# Tuning a minibinder against ribosomal protein bS18

The binder covered a helix and the adjoining loops of small ribosomal subunit protein bS18, a surface where lysines and arginines give way to a hydrophobic patch.

Target sequence: MPKPRGNFRGKKRKKKKKSRFHEQAKCRFCREKIAEVDYKDVPGLTKMTTQQGKMFSRKRSGNCARHQRSSKRAIKRARFLALMPYVG

The starting minibinder, 82 residues long: SFWREFKRRVRRVLNELGEPDFANRVLNYIRDVERKGLLGIKELDKVLNMIMEHLPDDYYDYIMDELYELAREYRRENGLPQ

The two are predicted to dock like this:
């Protein structure tokens, strides 16, 4: 079970870097205006994972923070579905 | 069956995460489609969408890890490839 979001004041000040424009310019999904990474696009997911199935870092993938999270969700979903037995 | 174990694990994990009402909604959907004989990959995909849309990202990560382990356990117990 993950830790519930602890309420240790919760106020984390973000570093204010101009890297957001750089991130979006490098992120393929931002350039293609994709909101959510498609878990059915197996070739696309494979390009973001090692041979062992570990997801690339953001530096290596080029994904912005939002699309890195979206890619993680898509990869986990695809992995589960790939193990599914036939229903019924 | 796989679906009986799936329902049990989903209910248990969602209850642990403080989501008993949502757990009931998910299980009601599964039971409804089972009754209609429509339980297949599209309906499983709908369940995963329901979960993804309802839970924060860290809770979603947690339940997906649990479901992945369930799938591995089922395959091992049934002699299917890992």
């Amino acid at each position: 079970m993950p830790k519930p979001r602890g309420n240790f004041r919760g106020k984390k000040r973000k570093k204010k870097k101009k890297s957001r424009f750089h991130e979006q310019a490098k992120c393929r999904f931002c350039r293609e205006k994709i909101a959510e990474v498609d878990y059915k696009d197996v070739p696309g997911l494979t390009k973001m994972t090692t041979q062992q199935g570990k997801m690339f870092s953001r530096k290596r993938s080029g994904n912005c923070a939002r699309h890195q999270r979206s890619s993680k969700r898509a990869i986990k979903r695809a992995r589960f579905l790939a193990l599914m037995p036939y229903v019924g | 069956s796989f679906w009986r174990e799936f329902k049990r694990r989903v209910r248990r994990v969602l209850n642990e995460l403080g989501e008993p009402d949502f757990a009931n909604r998910v299980l009601n959907y599964i039971r409804d489609v089972e009754r209609k004989g429509l339980l297949g990959i599209k309906e499983l995909d709908k369940v995963l969408n329901m979960i993804m849309e309802h839970l924060p990202d860290d809770y979603y990560d947690y339940i997906m890890d649990e479901l992945y382990e369930l799938a591995r356990e089922y395959r091992r117990e049934n002699g299917l490839p890992q």

Binder F2, F6, L44, L48, M64, L67 and A71 gathered around target F80, while binder D45, D57, D61 and D65 formed salt bridges with the basic stretch. All structures and binding outcomes here were predicted computationally, and none was measured. Each mutant was made from and compared with the parent sequence, meaning the best design up to that point.

## 1. Y60E/R72W

Y60E/R72W was a far poorer predicted binder. In the parent sequence, Y60 rested against target R73, and binder R72 grazed target L83. Glutamate might seem a natural partner for arginine, but it gives up the ring's broad packing surface. The mutant could not be placed reliably, so that explanation is tentative.

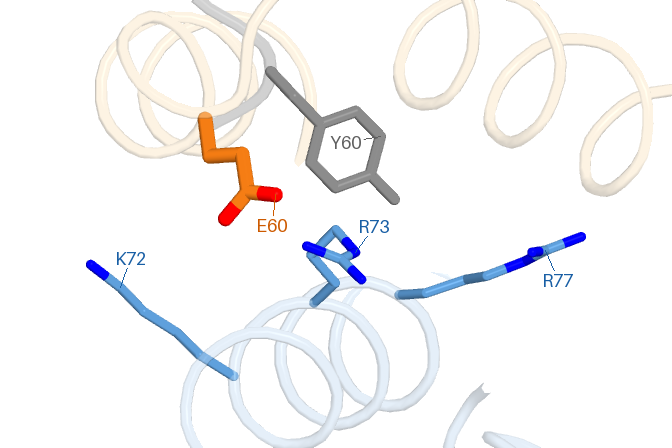
Y60E overlaid on the parent's pose, with the old side chain gray, the new one orange, and target K72, R73 and R77 blue. These views use one predicted model apiece and draw its polar contacts as dashes; some don't hold up in repeat predictions, and the text doesn't count them.

## 2. W3T/L39V/Y59W

With W3T/L39V/Y59W, the modelled interaction got much weaker. Binder W3 had packed against target V87, which binder L39 only brushed, and Y59 had no lasting target contact. No dependable pose emerged, though shrinking tryptophan to threonine may have removed useful hydrophobic surface.

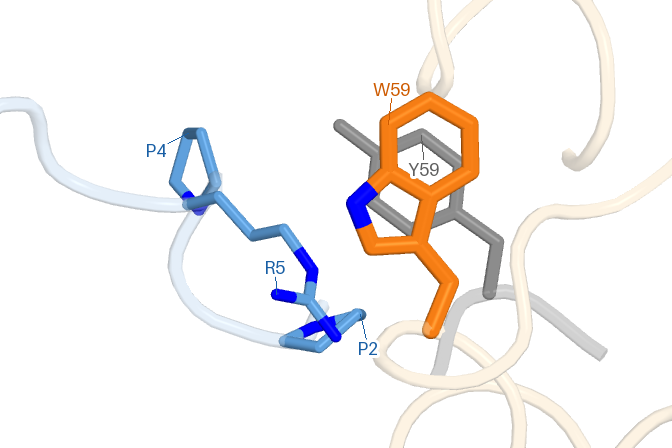
Y59W overlaid on the parent's pose, with target P2, P4 and R5.

## 3. F22L/L67M/R75K

F22L/L67M/R75K was computed to be unfavorable. Binder L67 had touched target F80, binder R75 had hydrogen-bonded to the backbone of target L83, and binder F22 had no steady partner. Lysine keeps arginine's charge but has less reach, which may have mattered, although the mutant's placement was uncertain.

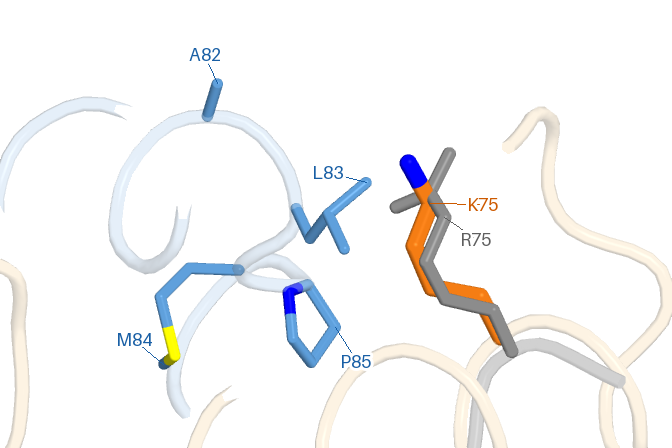
R75K superimposed on the parent's pose, with target A82, L83, M84 and P85.

## 4. D45F/Q82D

The D45F/Q82D mutant was a poorer predicted binder. Binder D45 had made a hydrogen bond to target Y39 and a salt bridge to R77, while the binder's terminal Q82 scarcely reached target L83. A phenylalanine side chain can form neither polar link, but without a trustworthy pose the cause stayed open.

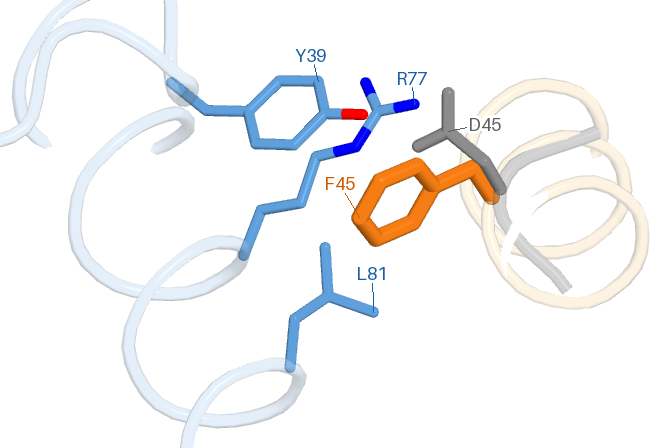
D45F overlaid on the parent's pose, with target Y39, R77 and L81.

## 5. Y60F/D61P/Y68L

Y60F/D61P/Y68L weakened the modelled interaction sharply and left no clear pose. Along binder helix 4, Y60 had met target R73, D61 had paired with target K72 and K76, and Y68 had lain against target R79 and L83. Proline removes the charge and can distort a helix, making it a plausible suspect.

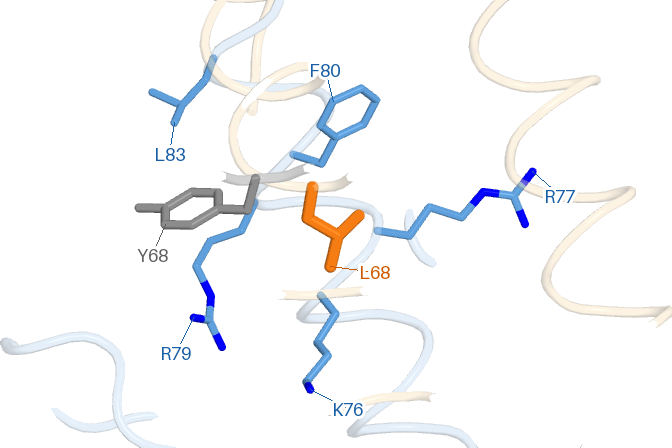
Y68L superimposed on the parent's pose, with target K76, R79, F80 and L83.

## 6. D57Q/M64N/Y74S

D57Q/M64N/Y74S was computed to be highly unfavorable. Binder D57 had formed salt bridges with target R69 and R73, and binder M64 had covered target K76 and F80; binder Y74 made no regular contact. Losing both charge and hydrophobic packing could explain the result, though the new contacts were unresolved.

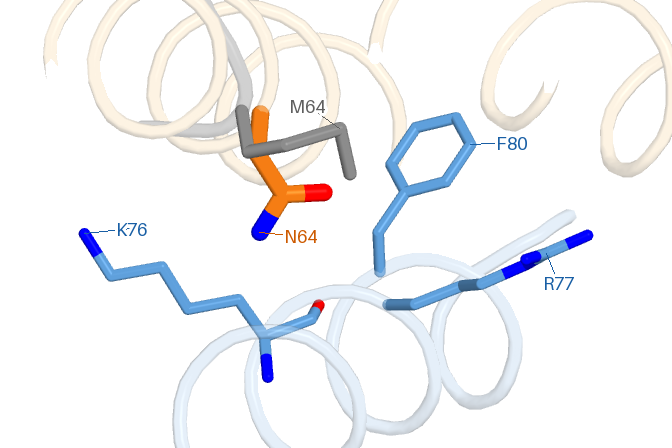
M64N overlaid on the parent's pose, with target K76, R77 and F80.

## 7. E16Y/D45I/R75V

Predicted binding was poorer for E16Y/D45I/R75V, whose pose was uncertain. Binder E16 had no stable target contact. The other substitutions put hydrocarbon where D45 had bonded to target Y39 and R77 and where R75 had bonded to the target backbone. Their effects could not be separated.

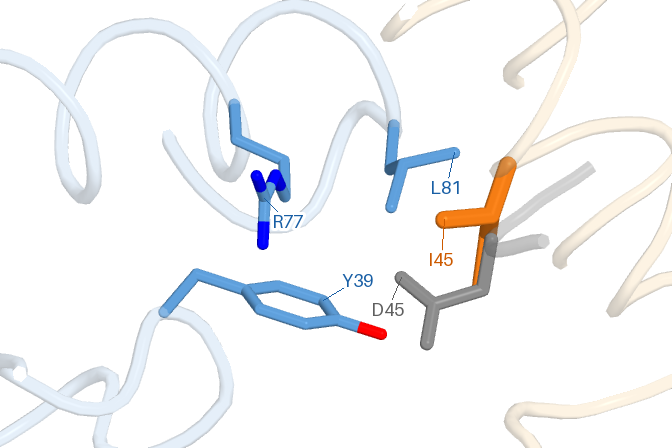
D45I with target Y39, R77 and L81.

## 8. E16D/D45V

The modelled interaction got far weaker with E16D/D45V, and no reliable pose was found. Valine cannot keep D45's salt bridge to target R77. Binder position 16 had no steady target contact, but aspartate suits helices less than glutamate, so either substitution could have contributed.

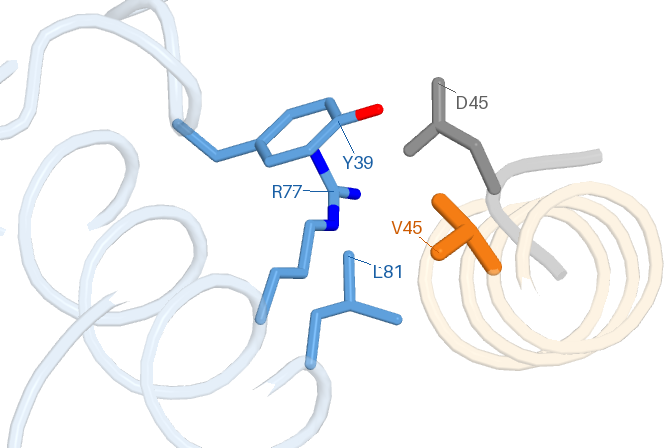
D45V with target Y39, R77 and L81.

## 9. L17F/A71W

L17F/A71W came out as a poorer predicted binder. The small binder A71 had sat against target F80 and L83, whereas binder L17 had no consistent target partner. Tryptophan may have crowded the patch, although the mutant's position was too uncertain to show this.

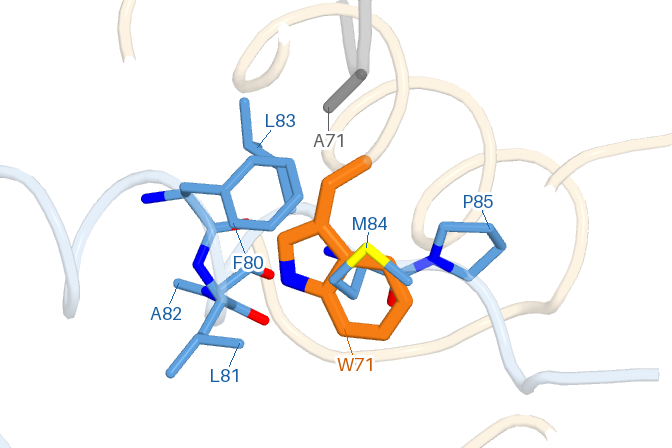
A71W overlaid on the parent's pose, with target residues F80 through P85.

## 10. D45N/N49Q/M52R

D45N/N49Q/M52R was computed to be unfavorable and gave no settled pose. On binder helix 3, D45 and N49 had engaged target R77, and M52 had leaned on target R73. Removing an acid and adding an arginine opposite these basic residues probably worsened the charge match.

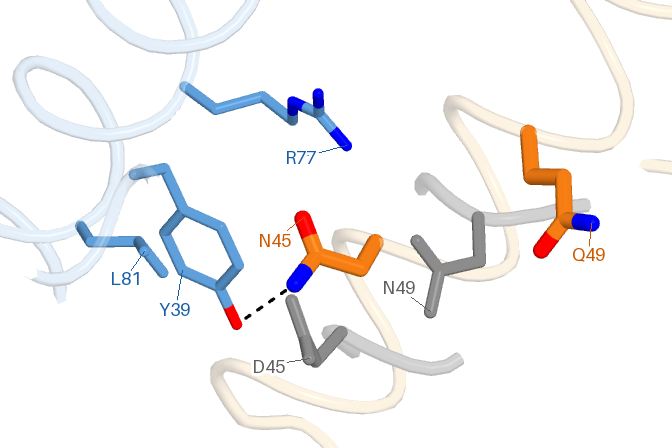
D45N and N49Q with target Y39, R77 and L81.

## 11. D45V/M52E

D45V/M52E was a far better predicted binder and became the parent sequence. V45 gave up the aspartate's links to target Y39 and R77 and packed against target L81. E52 kept methionine's packing on target R73 and added salt bridges to R73 and R77. Elsewhere, binder D61 exchanged its salt bridge with target K76 for packing.

D45V had also appeared in the much poorer mutant 8, which suggests that E52 compensated by giving target R77 a new acidic partner. That mutant also carried E16D, however, so the comparison does not isolate M52E.

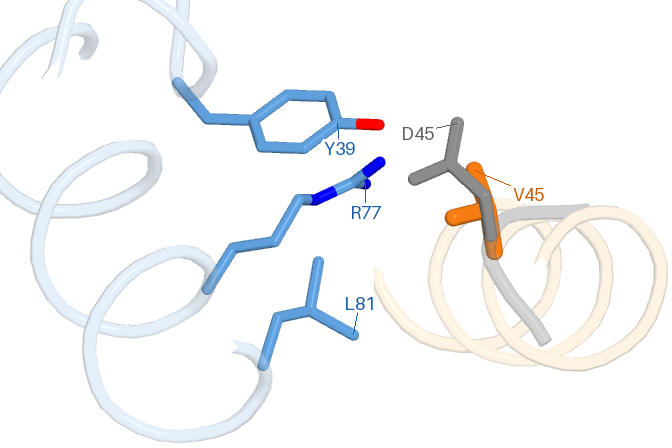
D45V with target Y39, R77 and L81.

## 12. F2Y/D58W/A71M

F2Y/D58W/A71M made the modelled interaction much weaker. Binder F2 had touched target F80 and M84, and binder A71 target F80 and L83; binder D58 lacked a steady contact. An added hydroxyl or a longer side chain may fit this patch badly, but no credible pose was available to check.

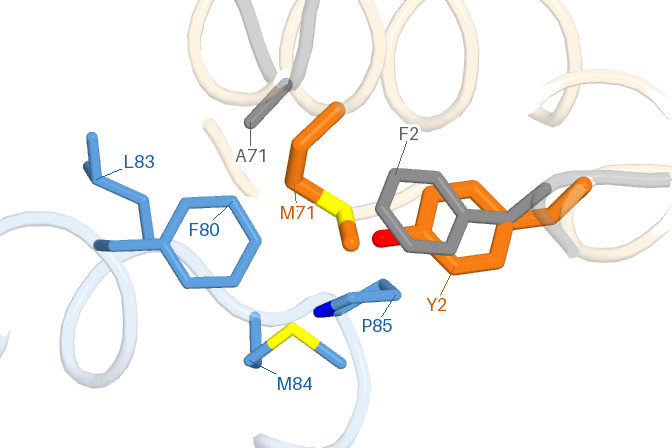
A71M and F2Y with target F80, L83, M84 and P85.

## 13. Y68I/R72H/Y74I

Y68I/R72H/Y74I was computed to be favorable, and all three substitutions entered the parent sequence. Where Y68 had met target R79 and L83, I68 packed against target K76, R79, F80 and Y86. Binder position 72 went from skimming target L83 to resting on Y86, while position 74 still made no steady contact.

The pose shifted as well. Binder E69 gained a hydrogen bond to target Y86, binder F2 and L44 left target M84, and binder A71 left target L83. Recruiting Y86 may have outweighed these losses, though no single substitution can take the credit.

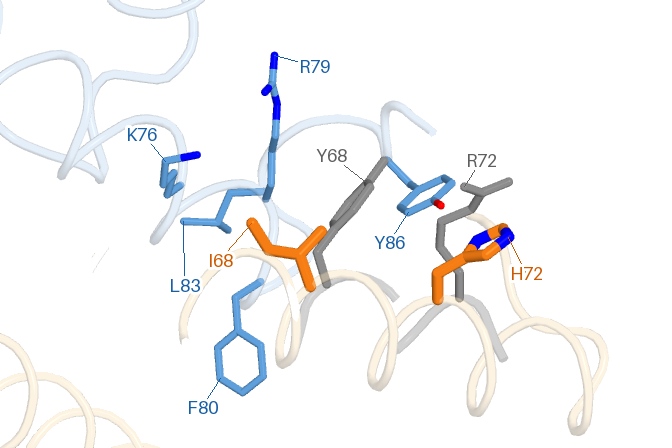
Y68I and R72H with target K76, R79, F80, L83 and Y86.

## 14. L67M/I68L

L67M/I68L was a much poorer predicted binder. M67 still touched target F80, and L68 retained target R79, F80 and Y86, but binder positions 68 and 61 both stopped packing on target K76. Side-chain shape apparently mattered even among similar hydrophobic residues, although these modest changes hardly explain so large a drop.

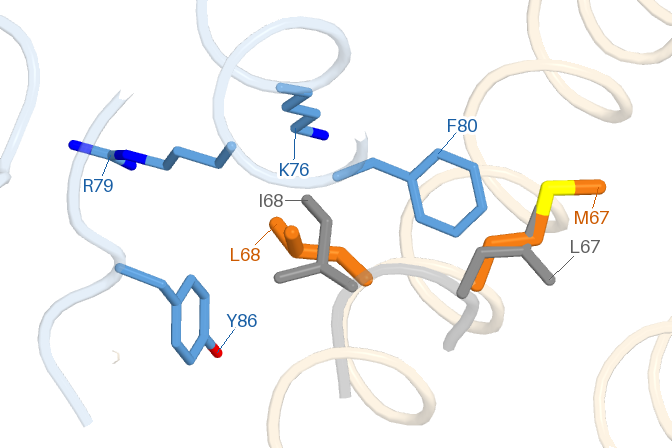
I68L and L67M with target K76, R79, F80 and Y86.

## 15. E52R/I68K

The modelled interaction weakened greatly with E52R/I68K, leaving no dependable pose. Binder E52 had bridged target R73 and R77, and binder I68 had nestled among target K76, R79, F80 and Y86. Both substitutions brought positive charge toward basic residues, so repulsion is a likely cause.

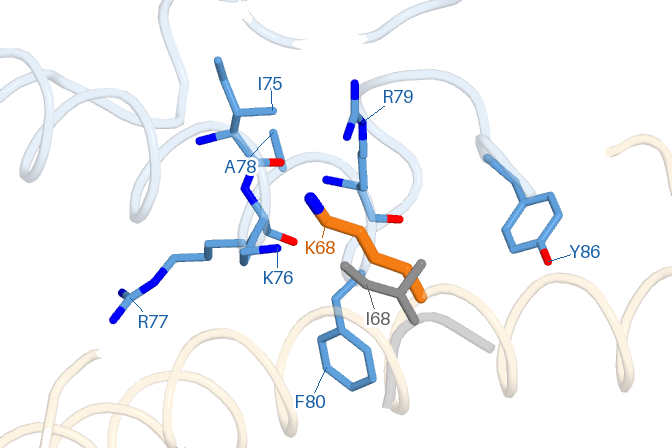
I68K superimposed on the parent's pose, with target K76, R79, F80 and Y86.

## 16. L67Y/H72F/Q82V

L67Y/H72F/Q82V was computed to be strongly unfavorable. Binder L67 had contacted target F80, while binder H72 and Q82 had held target Y86 through packing and a backbone-to-backbone hydrogen bond, respectively. The bulkier rings might have disturbed either site, but the mutant's placement was unclear.

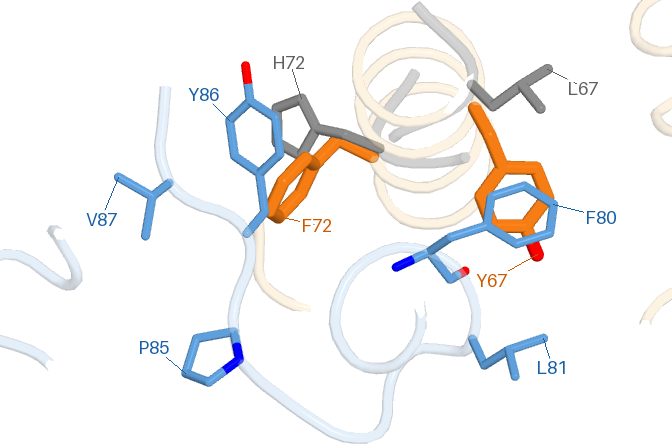
L67Y and H72F overlaid on the parent's pose, with target F80, L81, P85, Y86 and V87.

## 17. F6Y/L44W/E69M

F6Y/L44W/E69M gave a far poorer predicted binder. Y6 and W44 stayed on target F80, but binder positions 44 and 48 lost target L81, which binder I41 picked up. M69 kept its packing on target Y86 without glutamate's hydrogen bond. The rearranged packing and the missing bond may both have contributed.

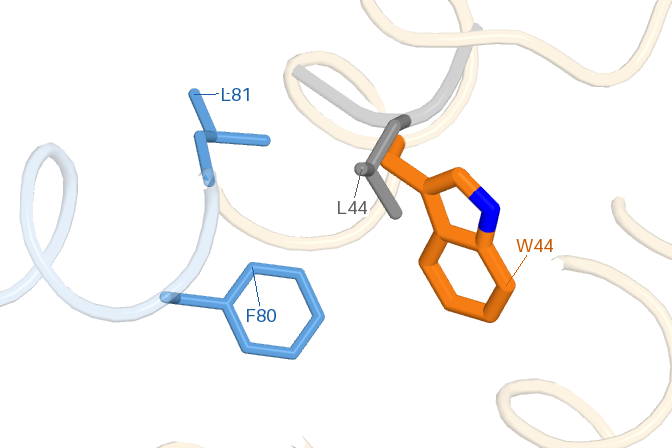
L44W with target F80 and L81, the parent binder overlaid on the mutant's pose.

## 18. L44I/L48Y/R75V

With L44I/L48Y/R75V, the modelled interaction became far weaker and the pose uncertain. Both binder leucines had covered target F80 and L81, with L48 also reaching target R77, and binder R75 had hydrogen-bonded to the backbone of target F80. Tyrosine may have been too bulky, and valine's side chain cannot supply that bond.

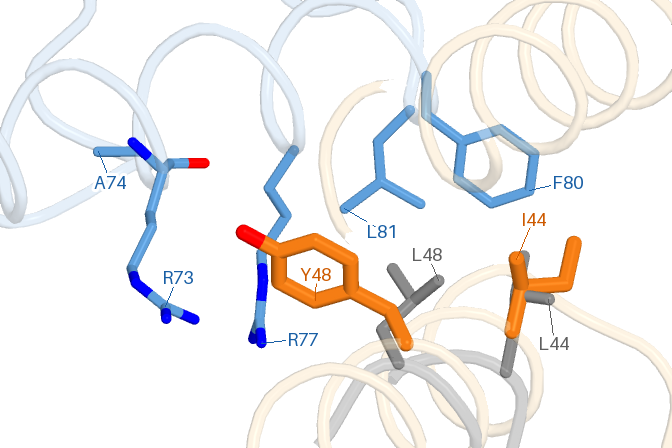
L48Y and L44I overlaid on the parent's pose, with target R73, R77, F80 and L81.

## What the predictions favor

The best design was mutant 13, a far better predicted binder than the start, with a confidently modelled interface. It carried D45V/M52E/Y68I/R72H/Y74I.

Final sequence: SFWREFKRRVRRVLNELGEPDFANRVLNYIRDVERKGLLGIKELVKVLNMIEEHLPDDYYDYIMDELIELAHEIRRENGLPQ

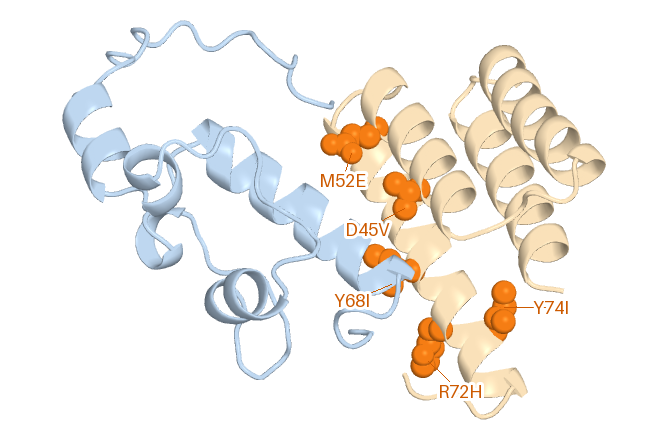
The final complex, with the target pale blue, the binder pale orange, and side chains that differ from the start as orange spheres.

The predictions favor a close hydrophobic fit around target F80, supplied by binder F2, F6, L44, L48, M64, L67, I68 and the small A71. Along the basic helix they favor acids: binder E52 facing target R73 and R77, D61 facing target K72, and D65 facing target K76. Binder N49 adds a hydrogen bond to target R77, while Y60 and D57 pack against target R73 and R69, respectively. In the target's loop, Y86 is met by binder I68, H72, the hydrogen-bonding E69 and the backbone of Q82, and nearby binder R75 holds the target backbone.

The predictions argue against positive charge at binder positions 52 and 68, bulkier residues at 44, 48, 67 and 71, and proline within helix 4. Replacing D45 was favorable only alongside an acid at 52. Because every mutant combined substitutions, these preferences are inferences from groups of changes.